A glutamine on a loop of the target is touched by both chains of the starting antibody Fv. The target is a DUF6894 domain-containing protein from Microvirga, and the site also takes in its N-terminus, a strand, a helix and a methionine-bearing loop. All structures and binding changes here are computed predictions, not laboratory measurements.

Target sequence: MPKYFFNIVLDGQSTLDGLGQPFPDEITARAHARHLTLLLADRCRDPMNSFVAVSGMDGRLIFKVAFQPSETQT

Starting design: VH: QVQLQQSGAELVKPGASVKLSCTPSGFTYSDLDIQWVKQRPEQGLEWIGRIIIKNGNTKYDPKFQGKATITADTSSNTAYLQLSSLTSEDTAVYYCASLDWGYEDFKFKVYWGQGTTVTVSS VL: DIEMTQSPSSLGVSVGEKVTMSCKSSQNLFNIFNQKNGLAWYQQKPGQSPKLLIYWASTRASGVPDRFTGTGSGTDFTLTISSVKAEDLAVYYCQQLLQLPLTFGAGTKLELK

Modelled complex:
Amino acid sequence: MPKYFFNIVLDGQSTLDGLGQPFPDEITARAHARHLTLLLADRCRDPMNSFVAVSGMDGRLIFKVAFQPSETQT
Amino acid sequence: QVQLQQSGAELVKPGASVKLSCTPSGFTYSDLDIQWVKQRPEQGLEWIGRIIIKNGNTKYDPKFQGKATITADTSSNTAYLQLSSLTSEDTAVYYCASLDWGYEDFKFKVYWGQGTTVTVSS
Amino acid sequence: DIEMTQSPSSLGVSVGEKVTMSCKSSQNLFNIFNQKNGLAWYQQKPGQSPKLLIYWASTRASGVPDRFTGTGSGTDFTLTISSVKAEDLAVYYCQQLLQLPLTFGAGTKLELK
Repeated sequence: MPKYFFNIVLDGQSTLDGLGQPFPDEITARAHARHLTLLLADRCRDPMNSFVAVSGMDGRLIFKVAFQPSETQT
Repeated sequence: QVQLQQSGAELVKPGASVKLSCTPSGFTYSDLDIQWVKQRPEQGLEWIGRIIIKNGNTKYDPKFQGKATITADTSSNTAYLQLSSLTSEDTAVYYCASLDWGYEDFKFKVYWGQGTTVTVSS
Repeated sequence: DIEMTQSPSSLGVSVGEKVTMSCKSSQNLFNIFNQKNGLAWYQQKPGQSPKLLIYWASTRASGVPDRFTGTGSGTDFTLTISSVKAEDLAVYYCQQLLQLPLTFGAGTKLELK
């Protein structure tokens, strides 16, 4: 299964996933990135400097997900 | 089933080089992450490094930089471990391994090759 | 690098005894990306490749007898064999699965008294 590498940036502090996490495709990896932003939302004090960046096995950035999903309730 | 087949035993002289192979079979994915592990006689396991076969990206334990070179051939789906400037301290069994887990159930899967014995002897 | 410390280095036992062995890491092994403690336990018998026993600190691998139990979190982990059998005589290794290099402990050898 392809691996995706998650970089969690909370309030400017970066935590790198050097191991990688397996997902069948980018859609499922993106859903996991959104889940991480929700899971860690209570720890986020500066949403403007907080995100999850996801890279593929070739080292290229695929997407970022911001830490403000709970503030966009409609 | 899923298997990692390793090359045969090596008897080599000090100062030589040796190249070991690890060929996966039965895997449903081509994006394999192959780990290399050293075990000296009557000693523990040491992680050497890993390679992503698809693109050749490698990571090494700093202790093995300059000693070990990990490569892959995507056409044969084979990973290689080359050991240079061999000494008696390189006498060991060398394993390849593949680690994976399910994205929903987190069911962990590890597959070990059978090991390749390298003996460095004058 | 994360240092893994196993104790004791060897342990003499009789068949039927309960045994415990320790694995301690120099860093917290909780993986925030997957919410698991990144620790595996392996059994290795002479002349064989390692065999997975326990993953994510406490989950038994398929086919592993329920007499094997992994416990612990963070930096302190324990493997317990509730009633040792002769076939359990082996060396046991822990490995951290948090970050590269994926370091092993030095092992605990289980041998007959």

Numbering runs sequentially along each chain. Binder residues are marked VH or VL, and unmarked residues belong to the target. At the start, that glutamine, Q21, meets VH W101, VL F33 and VL N34, while CDR-H2 lies against M57 and VH D33 forms a salt bridge with K3. Each new design is made from the best design so far and compared with it.

Would VH D31I + VH R50Y + VH Y103I be expected to raise or lower binding? Lower it, most likely, and by a lot. Beforehand, VH D31 rests on M57, VH R50 grazes F5, and VH Y103 in CDR-H3 covers M1, F23, P24 and T28. The mutant cannot be placed reliably on the target. Isoleucine may be too small to replace the ring on this largely nonpolar patch, but any of the mutations could be responsible.

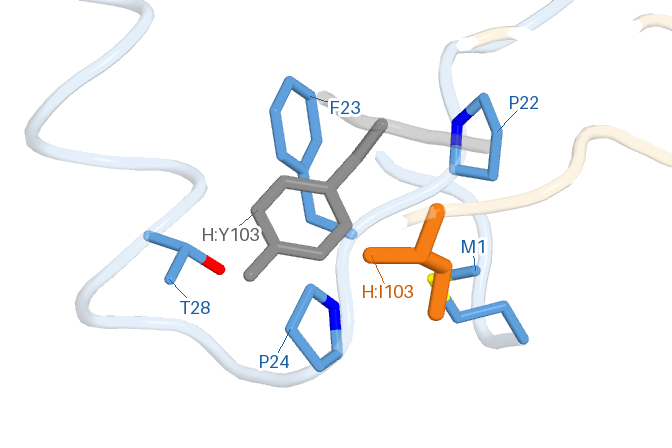
VH Y103I is laid onto the earlier pose near M1, F23, P24 and T28, with the old side chain gray, the new one orange and target residues blue. In every panel, a dashed line is a polar contact in that particular model; only those that persist from model to model count as bonds in the text.

Does VL N34T leave binding unchanged? No, predicted binding falls sharply. This CDR-L1 asparagine lies against Q21 and hydrogen-bonds to it, and with threonine no dependable complex emerges. The shorter, branched side chain probably cannot put its polar group where the amide sits.

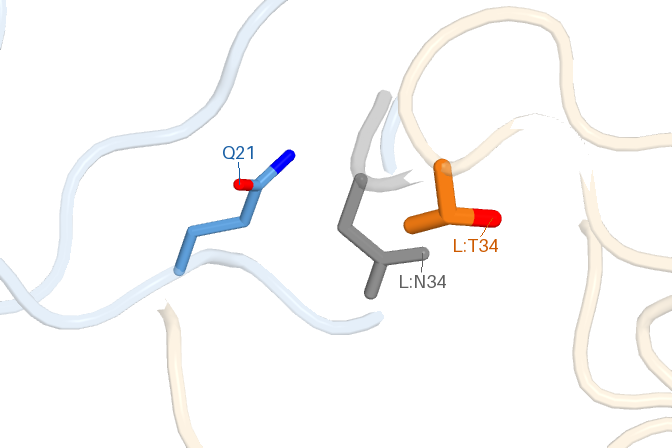
VL N34T is shown beside Q21 of the target.

VH Y29R + VH N55R would impair recognition of the target. True? True, modelled recognition suffers badly. VH Y29 in CDR-H1 touches M1, and VH N55 in CDR-H2 hydrogen-bonds to the M57 backbone. Where the arginines would sit is uncertain, though long, charged side chains may fit poorly around these methionines.

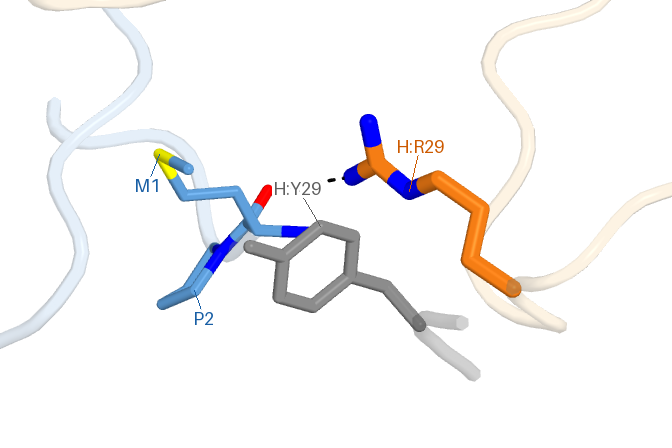
VH Y29R is shown with M1 and P2 of the target.

Suppose VH D100M is swapped in. Is that an upgrade? No, it is a predicted downgrade. The CDR-H3 aspartate only brushes M1 and P22, and the mutant has no trustworthy placement. Such faint contacts do not explain the loss.

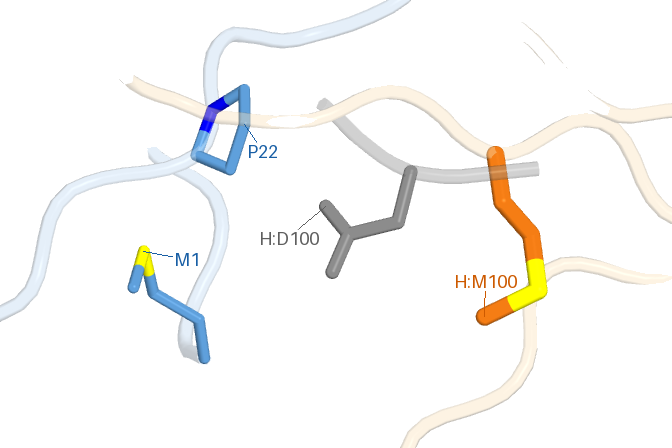
VH D100M appears near M1 and P22 of the target.

Should VH N55S + VH E104D + VL Q35G raise or lower binding? Neither; predicted binding stays about level, and the mutations are not kept. VH S55 preserves the hydrogen bond to the M57 backbone and adds contact with D58. VH position 104 has no lasting contact either way, and VL G35 gives up L39. The binder shifts, gaining contacts at L19, D58 and G59 but losing others at M1 and F23, along with the K3 salt bridge. Gains and losses may cancel.

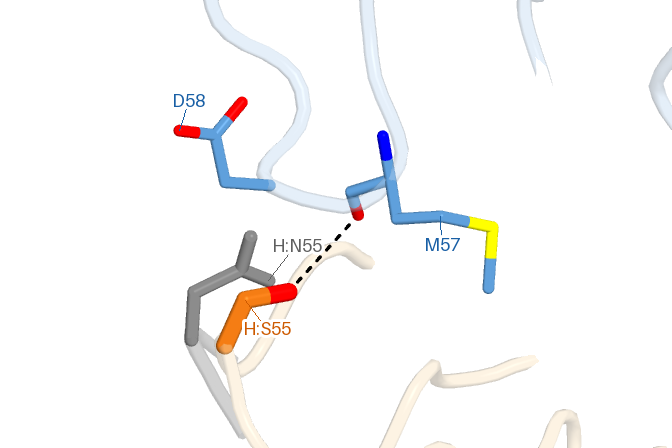
VH N55S is shown near M57 and D58, with the old binder laid onto the new pose.

Does VH N57K + VH W101V + VH Y103L leave binding as it is? No, computed binding drops steeply. VH N57 only skims M57, but VH W101 lies across L19, Q21 and P22, and VH Y103 covers the neighboring patch. The new contacts cannot be assigned with confidence. Trading two broad CDR-H3 aromatics for smaller aliphatic side chains is a plausible cause, though no mutation is isolated.

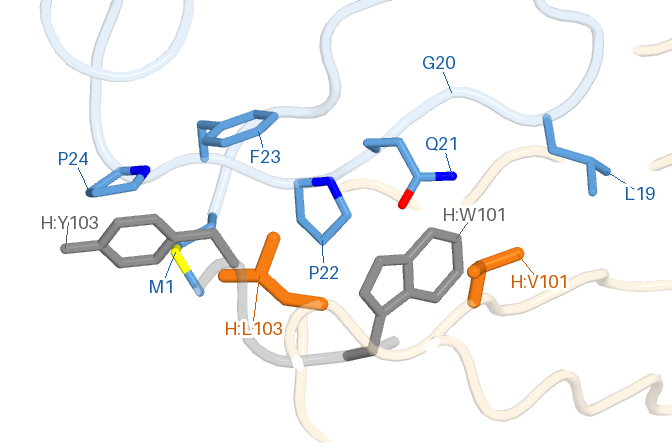
VH W101V and VH Y103L are shown with target residues M1 and L19 through P24.

VH N55A would weaken recognition. True? True, it is predicted to be weaker. Alanine touches M57 and D58 but cannot make the side-chain hydrogen bond to the M57 backbone that asparagine and serine both provide. The binder moves, picking up contacts at L19, G20 and L36, while VH Y29 leaves M1 and VH Y103 leaves P24 and T28. A small polar side chain seems to help anchor this edge.

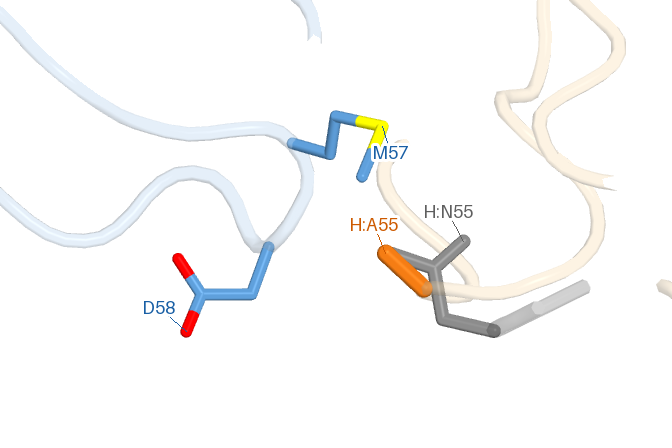
VH N55A appears beside M57 and D58 of the target.

Suppose VH W101I is introduced. Would that be an upgrade? No, a large downgrade is predicted. Tryptophan spans L19, Q21 and P22, whereas isoleucine yields no reliable arrangement. This single mutation suggests that hydrophobicity is not enough and that the target loop needs a wide, flat partner, which also fits the earlier design with valine here.

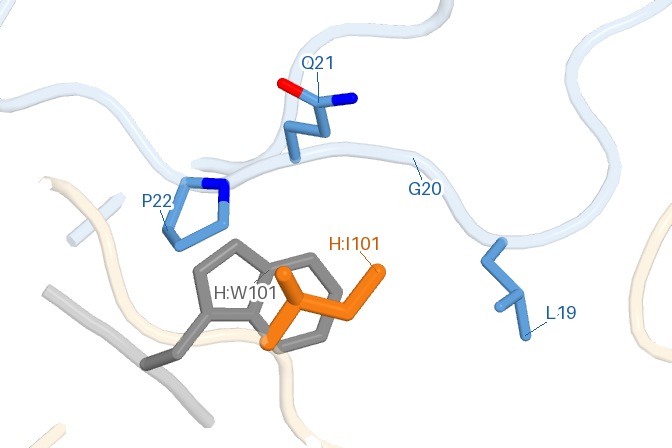
VH W101I is shown against target residues L19, G20, Q21 and P22.

Would VH N55S + VL F33I be expected to raise or lower binding? Raise it greatly, by the prediction, making this the best design so far. VH S55 again bonds to the M57 backbone and touches D58. In CDR-L1, VL F33 contacts F6, I8, T15, L16, D17 and Q21; the isoleucine keeps F6 and D17, plus the hydrogen bond from its own backbone to H32. VL L100 gains G18, while VL Q35 loses L39. A compact hydrophobic residue may settle more easily between strand and helix, but neither mutation is tested alone. Both carry forward.

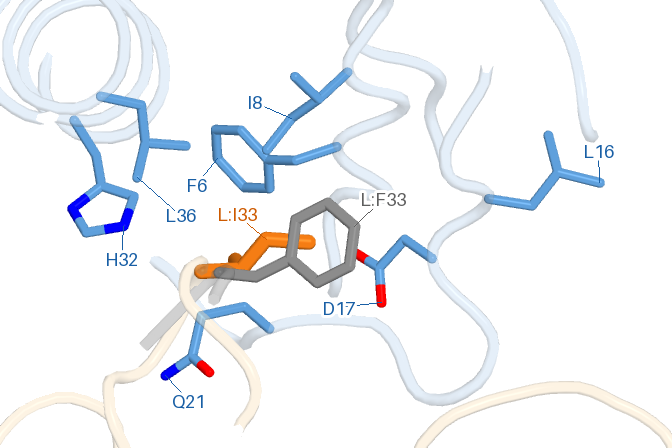
VL F33I is shown among target residues including F6, I8, D17, Q21 and H32.

Does VH D31Q + VH Y103F + VL L100P leave binding unchanged? No, modelled binding goes down. VH Q31 still meets M57, and VL P100 in CDR-L3 still meets G18. VH F103 holds M1, F23 and P24, exchanging T28 for P22. Such similar contacts explain little, although the missing hydroxyl or the proline's constraint on its loop could matter.

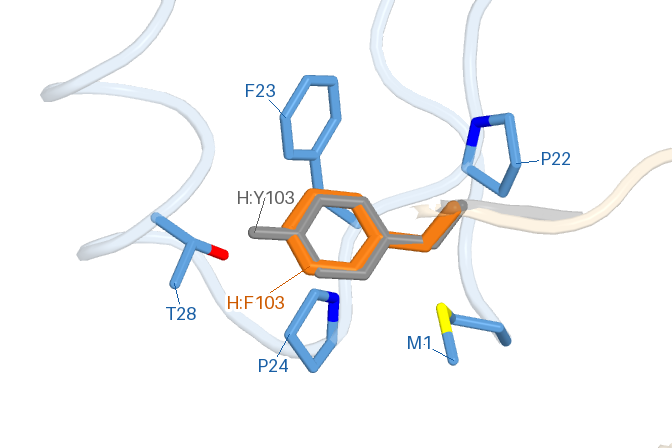
VH Y103F appears with target residues M1, P22, F23, P24 and T28.

VH D31G + VH L32A + VH I52F would impair recognition. True? Not true; predicted recognition improves, and all three join the best design so far. VH F52 in CDR-H2 keeps the isoleucine's contact with M57 and also reaches F5 on the strand. VH G31 lets go of M57, VH position 32 has no persistent contact before or after, and VH Y103 loses T28. An aromatic ring suits phenylalanine and methionine neighbors, so it may supply the gain, though the smaller CDR-H1 residues could contribute too.

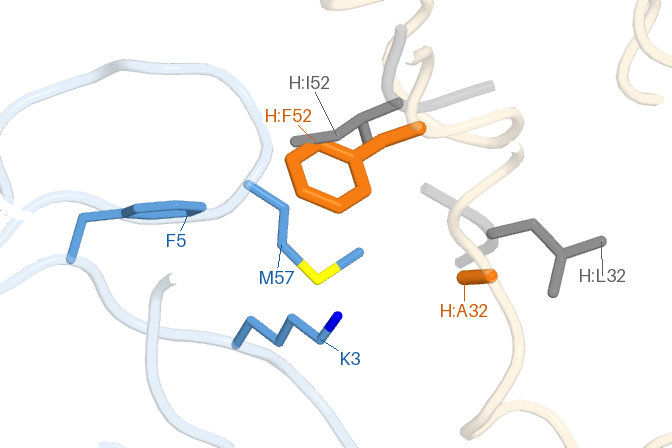
VH I52F and VH L32A are shown with target residues K3, F5 and M57.

Suppose VH S30G + VH G102H + VL L97K goes in. Is that an upgrade? No, it is a severe predicted downgrade. VH position 30 stays off the target, VH H102 loses the glycine's light touch on P22, and VL K97 grazes L19 as the leucine does. Elsewhere, VH W101 trades K3 and L19 for M1, and VH N57 leaves D58, while VH F108 gains P22 and VL Q35 regains L39. Bulk beside the tryptophan, or charge near nonpolar L19, may unseat CDR-H3.

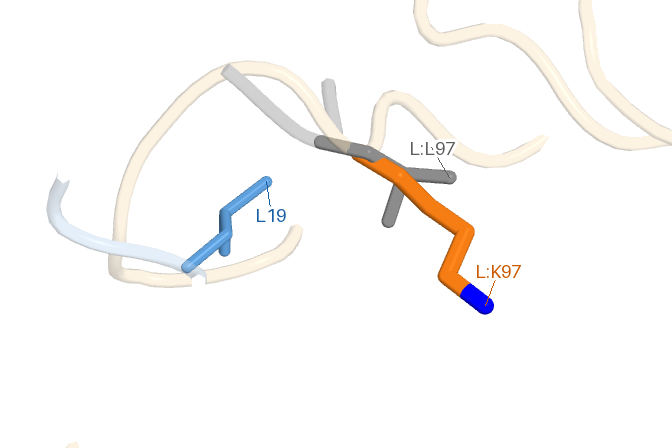
VL L97K is shown near L19 of the target.

Is VH S30Y + VH G102S + VL L97D likely to raise or lower binding? Lower it, according to the prediction. VH Y30 finds no stable partner, VH S102 loses the brush with P22, and VL D97 remains at the fringe of L19. The surrounding contacts change just as in the previous design, including those of VH W101. That repetition suggests a cost to replacing VH G102, to putting either charge at VL position 97, or to both.

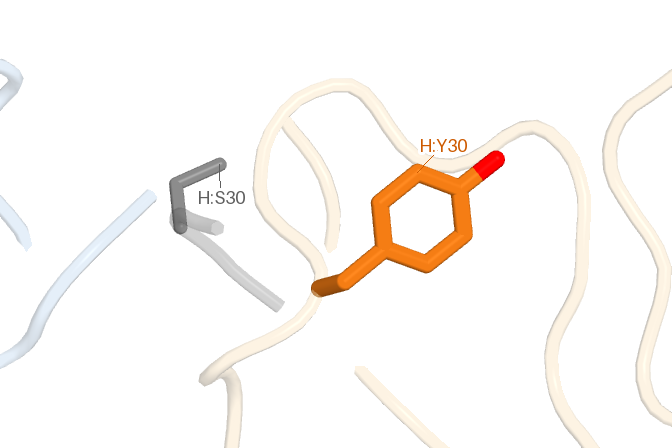
VH S30Y is shown with the old binder laid onto the new pose and no target residue close enough to draw.

Does VH T28S leave binding unchanged? Yes, computed binding is about the same, and the mutation is not kept. Neither side chain at this CDR-H1 position engages the target steadily. VL I33, which touches Q21 in the best design so far, loses that contact, and VL N34 also parts from Q21, at no evident cost.

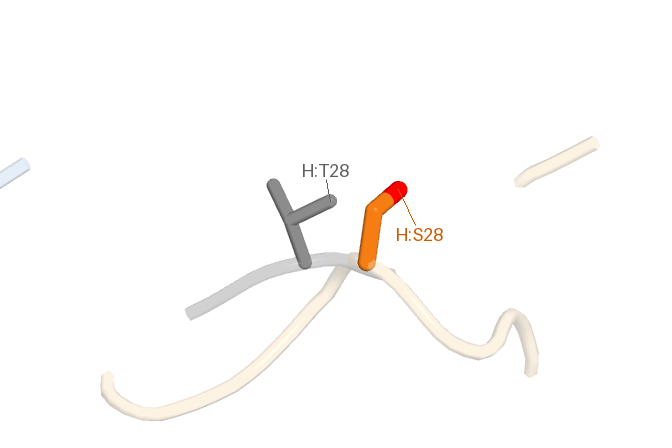
VH T28S appears with no target residue near enough to draw.

VH F52Y + VL I32L + VL I33L would harm recognition. True? True, and the predicted harm is large. VH Y52 retains F5 and M57, and VL L32 remains peripheral, skimming L36, L40 and R43. VL L33 keeps F6, D17 and the bond to H32 but exchanges Q21 for I8 and L36. VL N34 loses Q21 as VH W101 gains it. Since the previous design tolerates similar losses at Q21, the contacts do not settle the cause; the added hydroxyl or the altered branching may fit poorly.

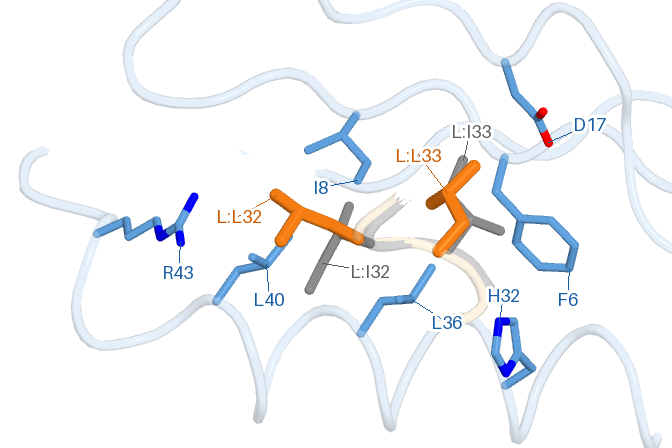
VL I32L and VL I33L are shown with target residues including F6, I8, D17, H32 and L36.

Suppose VL I33V + VL N34H is swapped in. Would that be an upgrade? No, a major downgrade is expected. VL V33 holds F6, Q21 and the bond to H32 but no longer reaches D17. VL H34 still lies against Q21, yet its hydrogen bond moves to the G20 backbone, and VH W101 loses K3. Valine may underfill the space, or histidine, like threonine earlier, may be a poor match for the asparagine's shape.

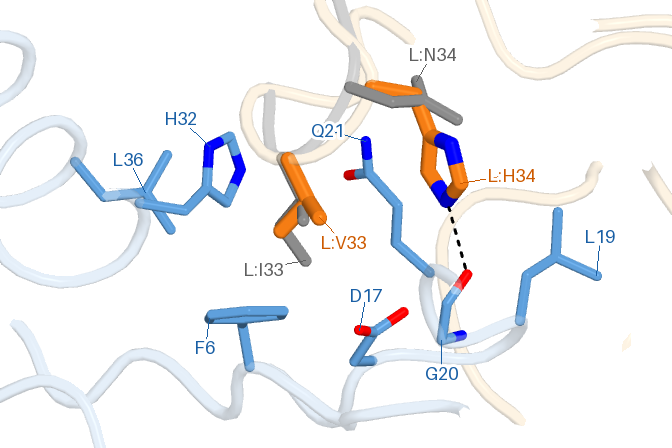
VL I33V and VL N34H appear with target residues including F6, D17, G20, Q21 and H32.

Would VH I53P be expected to raise or lower binding? Raise it, in the prediction, so the proline is kept. Neither residue at this CDR-H2 position has a lasting target contact. In neighboring CDR-H1, however, VH S30 now hydrogen-bonds to the M1 backbone, and the backbone of VH G31 bonds to both that backbone and K3, while VH D33 loses its salt bridge to K3. Proline probably acts indirectly, shaping its own loop so that CDR-H1 can meet the target's N-terminus.

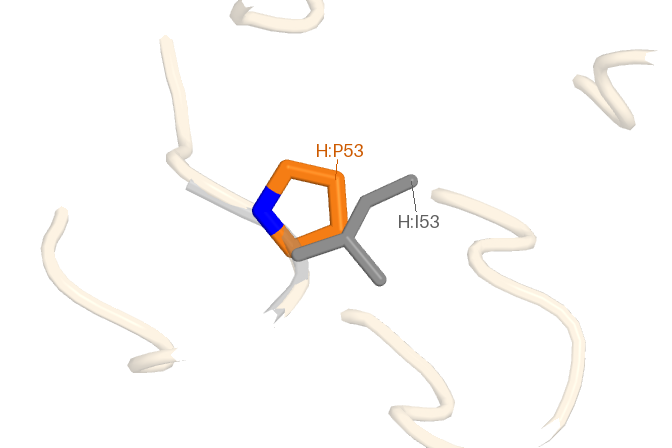
VH I53P is shown with no target residue close enough to draw.

This last design is the best overall and is predicted to bind far better than the start. It carries VH D31G + VH L32A + VH I52F + VH I53P + VH N55S + VL F33I.

Final design: VH: QVQLQQSGAELVKPGASVKLSCTPSGFTYSGADIQWVKQRPEQGLEWIGRIFPKSGNTKYDPKFQGKATITADTSSNTAYLQLSSLTSEDTAVYYCASLDWGYEDFKFKVYWGQGTTVTVSS VL: DIEMTQSPSSLGVSVGEKVTMSCKSSQNLFNIINQKNGLAWYQQKPGQSPKLLIYWASTRASGVPDRFTGTGSGTDFTLTISSVKAEDLAVYYCQQLLQLPLTFGAGTKLELK

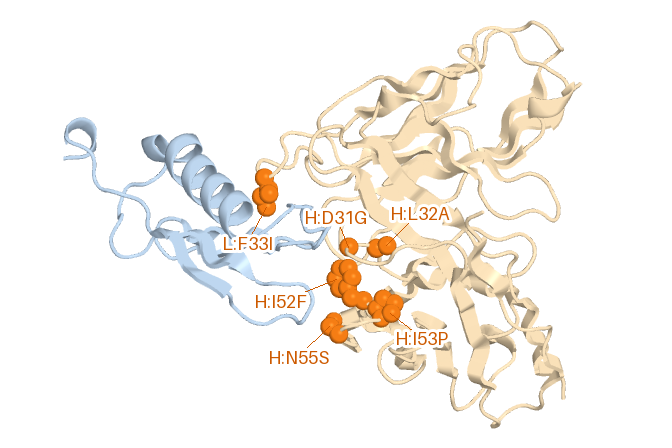
The whole final complex is shown with the target pale blue, the binder pale orange and side chains that differ from the start as orange spheres.

The predictions favor a binder that covers the target loop from L19 to P24 with broad aromatics: tryptophan at VH 101 and, on less direct evidence, tyrosine at VH 103. Around F5, M57 and D58, they favor phenylalanine at VH 52 and a small hydrogen-bonding residue such as serine at VH 55. With proline at VH 53, the target's N-terminus takes hydrogen bonds from VH S30 and VH G31, and K3 pairs with the aspartate at VH 100. Between F6, D17 and H32, the preferred designs place isoleucine at VL 33, with asparagine at VL 34 facing Q21.

The predictions argue against isoleucine at VH 101, methionine at VH 100, alanine at VH 55 and threonine at VL 34. From combined mutations only, they also caution against aliphatic residues at VH 103, arginines near M1 and M57, larger residues in place of VH G102, and charge at VL 97 beside L19. Across this site, they appear to reward side-chain fit and loop shape more than simply touching more of the target.